# Mutating a minibinder against a cysteine methyltransferase

Target, a cysteine methyltransferase: MIDKQRIYEILSQIPRGRVTTYKEVARLAGTRGYQAVGQIISANPNAPEVPCHRVVRSDGSLGGYAESAGGIPRKIELLTLEGVRVDAGKIADFERVRWHAG

Starting binder: MSNLFDDEDLDPERIARLSLAELREFLRQFRAFGRRNGLKEARKDAQIFLDIADDLDDPEDRRYQARTIARAARRYKREARRRAA

All structures and binding effects described here were computed, and none was measured.

Mutant 1. The binder received serine in place of Ile52 (helix 3) and phenylalanine in place of Leu56 (the following loop). The parent sequence, here the starting design, had no reliable placement on the target, so its contacts were unknown. The mutations seemed to leave predicted affinity lower. The mutant could not be placed either, leaving the loss unexplained.

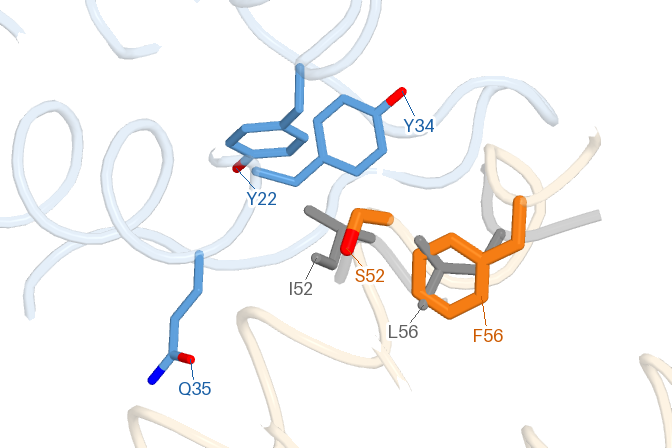
Ser52 and Phe56 with target Tyr22, Tyr34 and Gln35, showing old side chains in gray, new ones in orange and target residues in blue. In every panel, a dashed line is a polar contact in that particular model; some don't hold up in repeat predictions, and the text doesn't count them.

Mutant 2. Tyrosine went in place of Asp51 (helix 3) and methionine in place of Leu56. In terms of predicted binding, this was neither a gain nor a loss, and the parent sequence was kept. The binding geometry stayed uncertain.

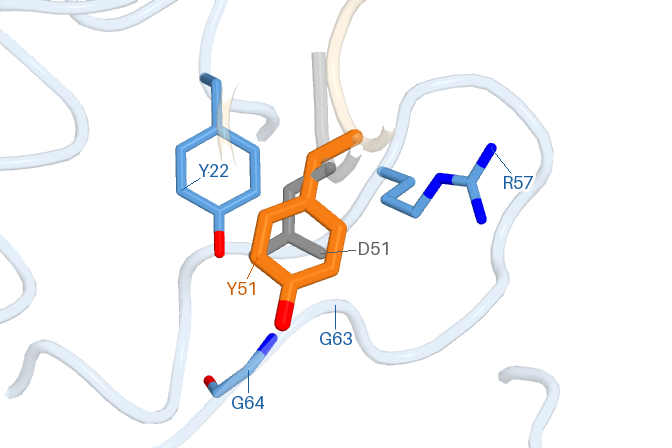
Tyrosine in place of Asp51, with target Tyr22, Arg57, Gly63 and Gly64.

Mutant 3. Helix 3 took tyrosine in place of Phe49 and glutamate in place of Asp51. With these installed, the design was predicted to be an inferior binder. They added only a hydroxyl and a methylene group, and no dependable contacts showed which mattered.

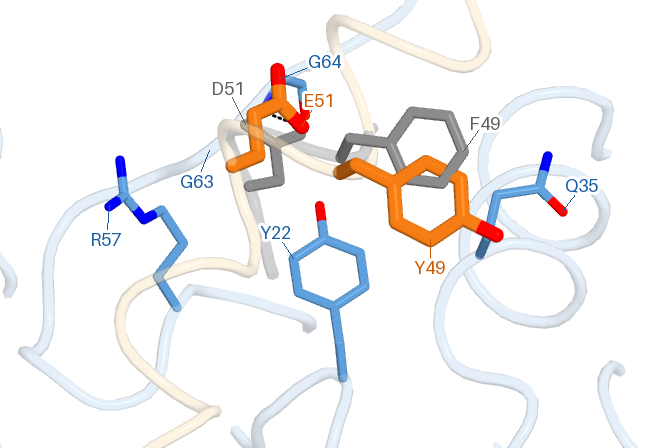
Tyr49 and Glu51 in the binder, with target Tyr22, Gln35 and Arg57.

Mutant 4. Lysines went in place of Asp51 and Asp54, reversing two charges on helix 3. Binding was computed for this variant, and the result was a loss relative to the parent sequence. The helix may have needed to face positive charge, although no trustworthy pose confirmed this.

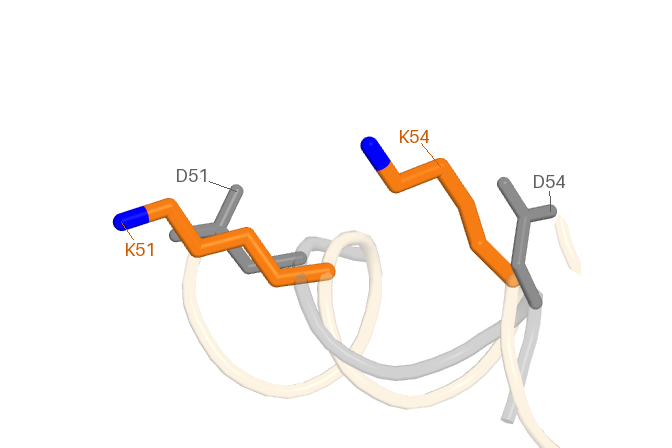
Lysines in place of Asp51 and Asp54, with the old binder laid onto the new pose.

Mutant 5. The binder was altered by valine in place of Phe49 and isoleucine in place of Asp51. Its predicted grip was thereby loosened. Contacts remained unresolved, so the cost of removing the aromatic ring could not be separated from the change at 51.

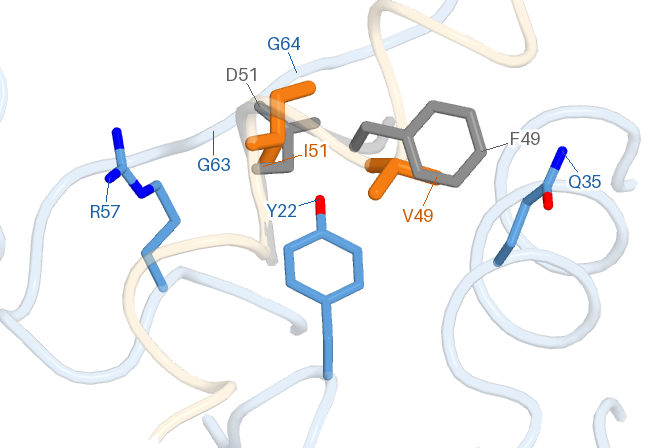
Val49 and Ile51 in the binder, with target Tyr22, Gln35 and Arg57.

Mutant 6. Glycine went in place of Ile48 (helix 3) and glutamine in place of Asp58 (loop). These appeared to leave computed affinity lower. No clear binding mode emerged, but glycine offers no side chain for packing and may also have destabilized the helix.

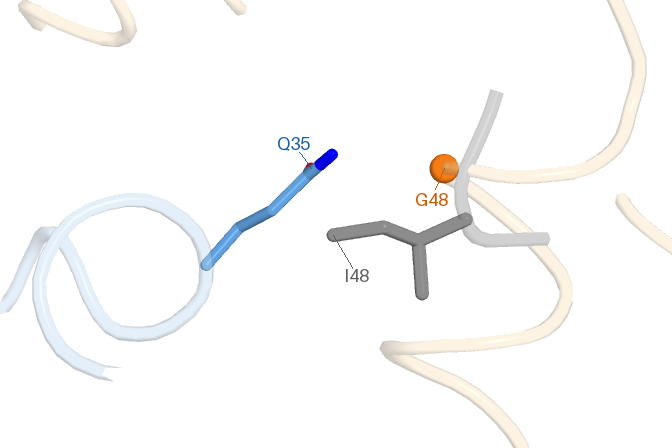
Glycine in place of Ile48, with target Gln35 and the old binder laid onto the new pose.

Mutant 7. This mutant carried tyrosine in place of Asp45 (helix 3) and lysine in place of Asp61 (helix 4). In terms of modelled binding, it was a step backward from the parent sequence. Its placement was too uncertain to suggest a cause.

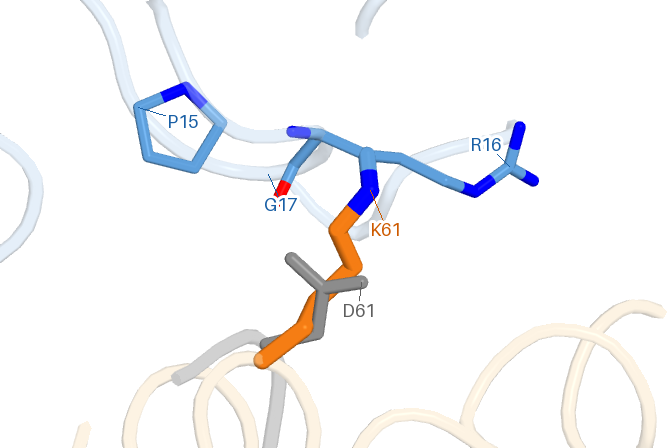
Lysine in place of Asp61, with target Pro15, Arg16 and Gly17 and the old binder overlaid on the new pose.

Mutant 8. Helix 3 received arginine in place of Glu41 and glutamate in place of Asp51. With both installed, the binder was expected to prove inferior. Contacts again could not be assigned. Glu51 had now appeared in two weaker mutants, though never alone.

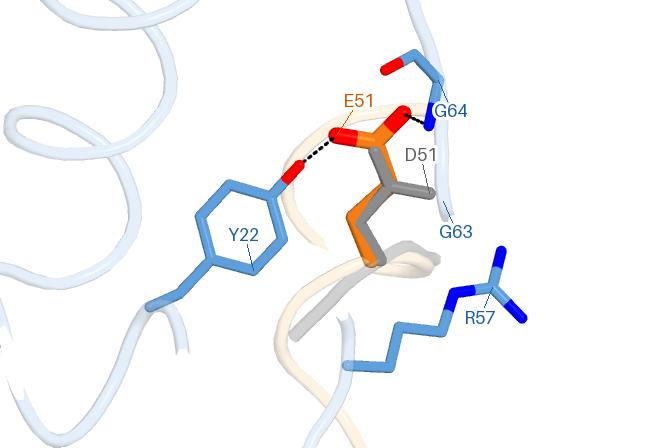
Glutamate in place of Asp51, with target Tyr22, Arg57, Gly63 and Gly64.

Mutant 9. Serine went in place of Asp45 and valine in place of Phe49. When binding was examined, the prediction was a loss relative to the parent sequence. The pose was unsettled, but every mutant lacking Phe49 had fared worse, suggesting that its plain aromatic ring was useful.

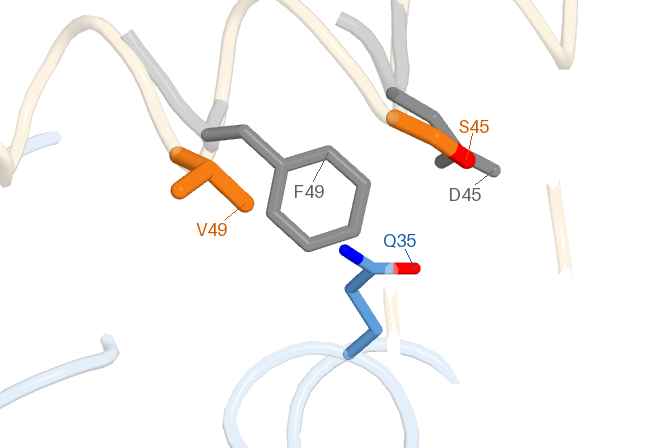
Ser45 and Val49 with target Gln35, the old binder laid onto the new pose.

Mutant 10. The binder was altered by threonine in place of Arg24 (helix 2) and phenylalanine in place of Lys44 (helix 3). Its modelled grip stayed about as it was, and neither mutation was kept. These two positive charges seemed dispensable in a binder that still lacked a defined pose.

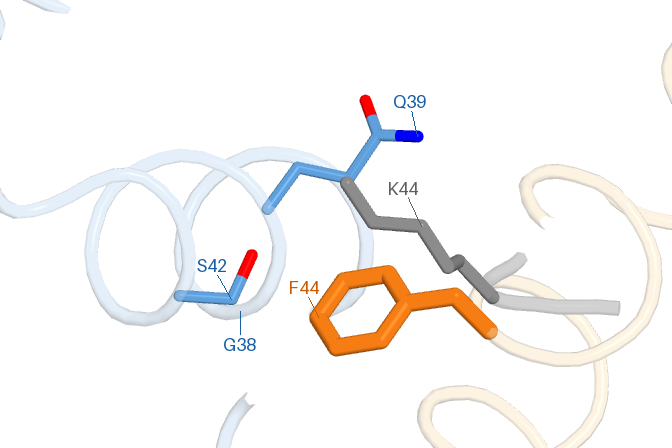
Phenylalanine in place of Lys44, with target Gly38, Gln39 and Ser42.

Mutant 11. Alanine went in place of Lys44 and lysine in place of Asp54. The pair seemed to leave predicted affinity lower. There were no reliable contacts to inspect, but Lys44 had been replaced without net cost in mutant 10, making the charge reversal at 54 the likelier cause.

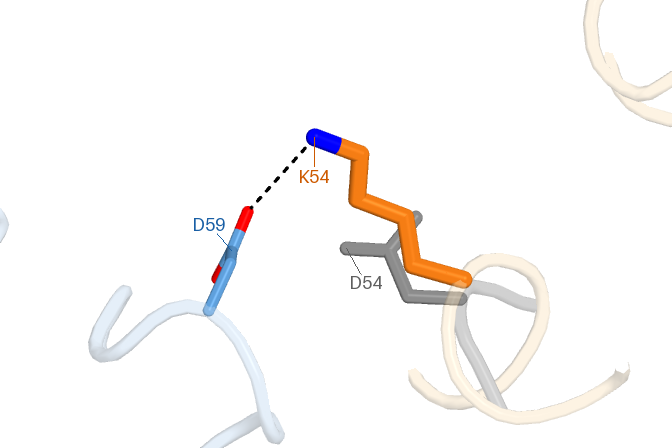
Lysine in place of Asp54, with target Asp59.

Mutant 12. The end of helix 3 took lysine in place of Asp54 and threonine in place of Asp55. For computed binding, this was a step back from the parent sequence. Although placement remained doubtful, all three Lys54 mutants had lost ground, consistent with a preference for an acid there.

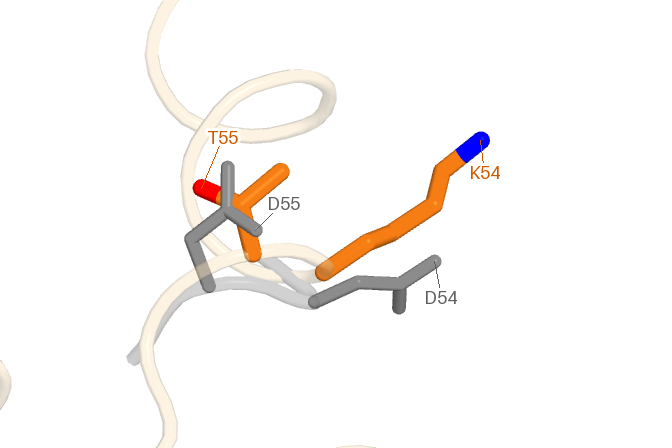
Lys54 and Thr55, with the old binder laid onto the new pose.

Mutant 13. Tryptophans went in place of Ile52 and Asp58. With them installed, the design was predicted to be a poorer binder. It too lacked a credible pose. Neither a small polar residue nor a bulky aromatic one had helped at 52, though each came with a second mutation.

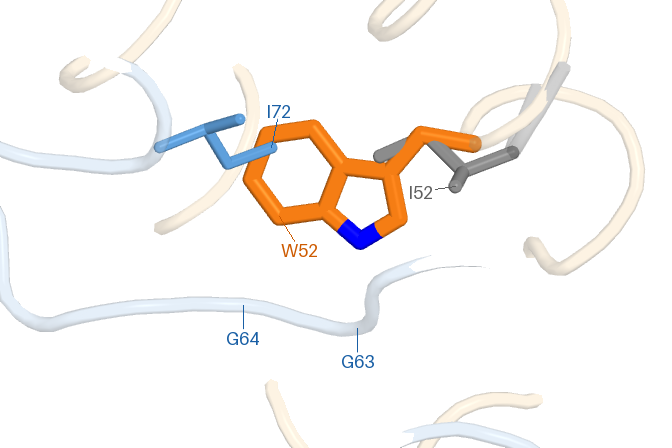
Tryptophan in place of Ile52, with target Gly63, Gly64 and Ile72 and the old binder overlaid on the new pose.

Mutant 14. Helix 4 received glutamine in place of Asp61 and glutamate in place of Gln65, two residues with no established partners. Binding was computed, and the result was a large gain over the parent sequence. The binder now adopted a well-defined pose. Gln61 hydrogen-bonded to the backbone of target Arg32 and lay against target Tyr34, while Glu65 hydrogen-bonded to the backbone of target Gln35. The target passes from a loop into a helix here, and the free backbone NH groups at a helix's start suit a carboxylate. Moving the acid one turn along the binder probably exploited this, although neither mutation was tested alone. This mutant became the parent sequence.

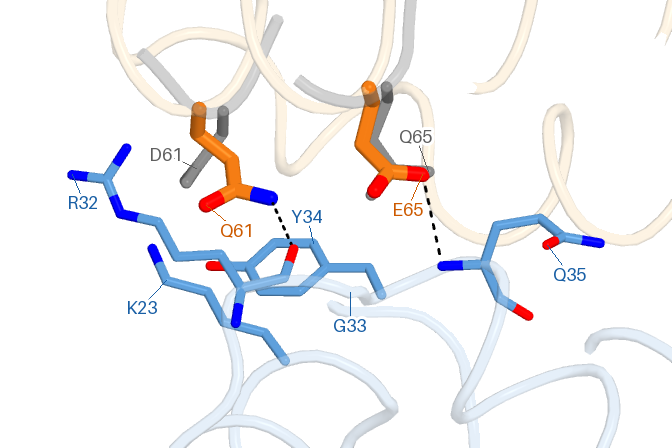
Gln61 and Glu65 in the binder, with target Lys23, Arg32, Gly33, Tyr34 and Gln35.

Mutant 15. The binder was altered by glutamate in place of Asp45, which had hydrogen-bonded to target Gln35 and Gln39, and serine in place of Glu65, which had bonded to the backbone of target Gln35. Its predicted grip was greatly loosened. Glu45 only grazed target Gln35, and Ser65 made no lasting contact. Binder Tyr64 also left target Arg32 and Gly33, and binder Ile52 left target Gln35. A new salt bridge from binder Arg24 to target Asp59 did not compensate. Reach probably mattered, with serine too short at 65 and glutamate perhaps too long at 45.

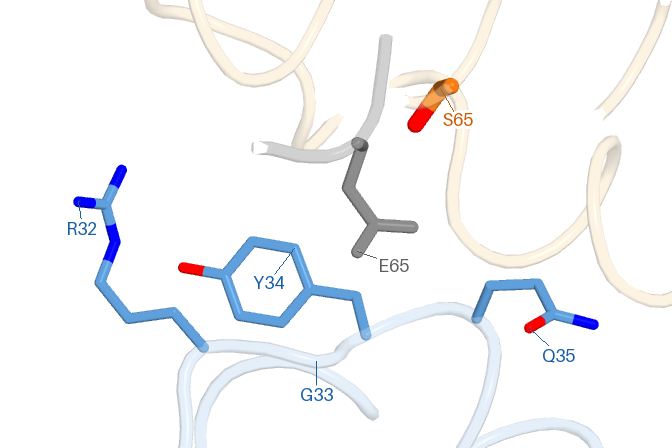
Serine in place of Glu65, with target Arg32, Gly33, Tyr34 and Gln35.

Mutant 16. Arginine went in place of Lys44, which had only brushed target Ser42, and valine in place of Asp51. The aspartate had rested against target Tyr22, Arg57 and Gly63, forming a salt bridge with that arginine and a hydrogen bond to the backbone of target Gly64. The mutations appeared to leave predicted affinity higher, and both entered the parent sequence. Arg44 scarcely reached target Gln39. Val51 kept the same packing partners and made a backbone hydrogen bond to target Arg57, whose salt bridge passed to binder Asp54. Binder Leu56 gained contact with target Tyr34, while binder Asp45 and Ile52 lost theirs with target Gln35. A compact nonpolar residue plausibly suited this patch once another acid paired with the arginine. Valine was not tested alone, however, and the similar isoleucine had accompanied a loss in mutant 5, alongside Val49.

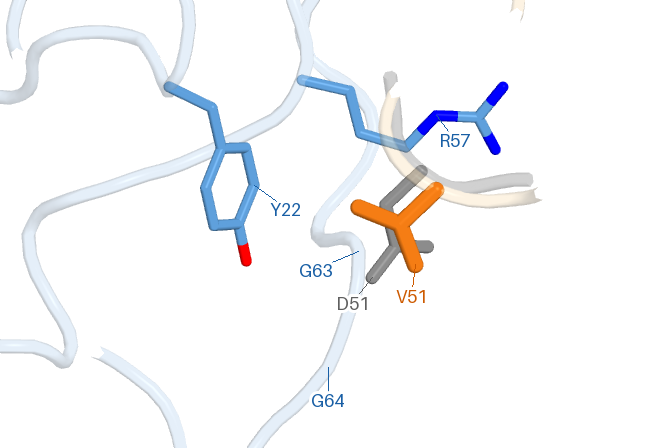
Valine in place of Asp51, with target Tyr22, Arg57, Gly63 and Gly64.

Mutant 17. Serine went in place of Ile48, which had lain against target Gln35, Gly38 and Gln39, and tryptophan in place of Ile52, which had touched target Tyr22 and Tyr34. In terms of predicted binding, this was a long step backward from the parent sequence. The binder could no longer be placed reliably. Serine probably failed to cover the surface at target Gly38, and tryptophan may have crowded the tyrosines. Either would fit the earlier losses at these positions.

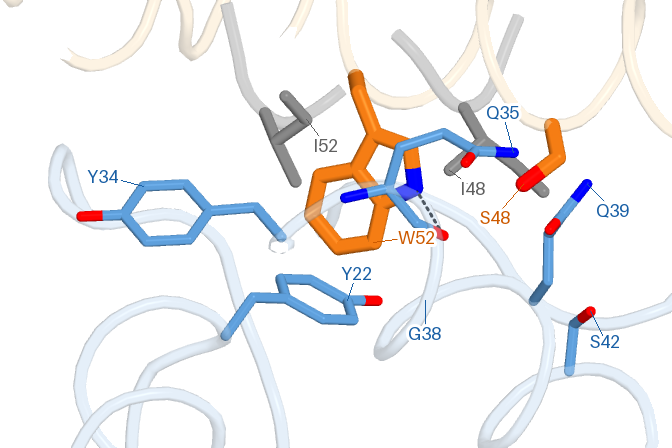
Ser48 and Trp52 in the binder, with target Tyr22, Tyr34, Gln35, Gly38, Gln39 and Ser42.

Mutant 18. Glycine went in place of Gln61 and leucine in place of Glu65. In the parent sequence, Gln61 had bonded to the backbone of target Arg32 and leaned on that residue and target Tyr34, whose backbone had become the partner of Glu65. With these mutations installed, the design was predicted to be a far inferior binder. Its pose became uncertain. Neither replacement can form side-chain hydrogen bonds, so helix 4 had likely lost its anchorage.

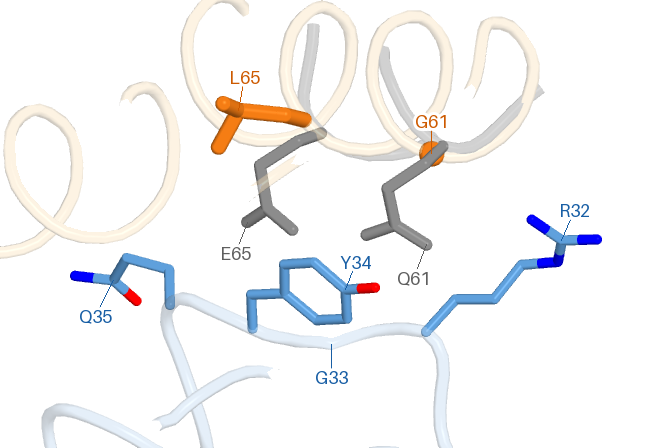
Gly61 and Leu65 with target Arg32, Gly33, Tyr34 and Gln35, the mutant laid onto the earlier design's pose.

The best design was mutant 16, predicted to bind far better than the starting binder. It carried arginine in place of Lys44, valine in place of Asp51, glutamine in place of Asp61 and glutamate in place of Gln65.

Final binder: MSNLFDDEDLDPERIARLSLAELREFLRQFRAFGRRNGLKEARRDAQIFLVIADDLDDPEQRRYEARTIARAARRYKREARRRAA

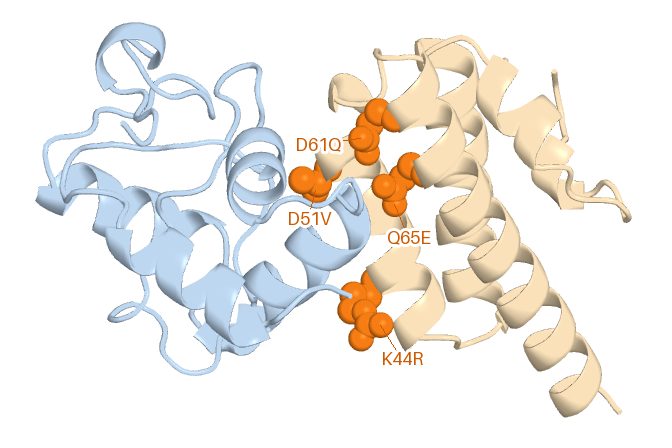
The final complex, with the target pale blue, the binder pale orange and side chains differing from the start as orange spheres.

The predictions favored a binder that hydrogen-bonded to the target backbone from Arg32 to Gln35, using a neutral amide at 61 and a long acid at 65, with binder Tyr64 packed alongside. On helix 3 and its loop they favored moderately sized nonpolar residues: Ile48 over target Gly38, Phe49 against target Gln35, Val51 beside target Tyr22 and Arg57, and Ile52 and Leu56 against target Tyr34. Aspartates bordered this patch, with Asp45 bonding to target Gln39, Asp54 pairing with target Arg57 and Asp55 bonding to target Ser58. Binder position 44 made little contact.

The predictions disfavored glycine or serine at 48, replacement of Phe49, glutamate or lysine at 51, serine or tryptophan at 52, lysine at 54, and loss of the hydrogen bonds from 45, 61 and 65. Because every mutant carried two mutations, these preferences at single positions remained inferences.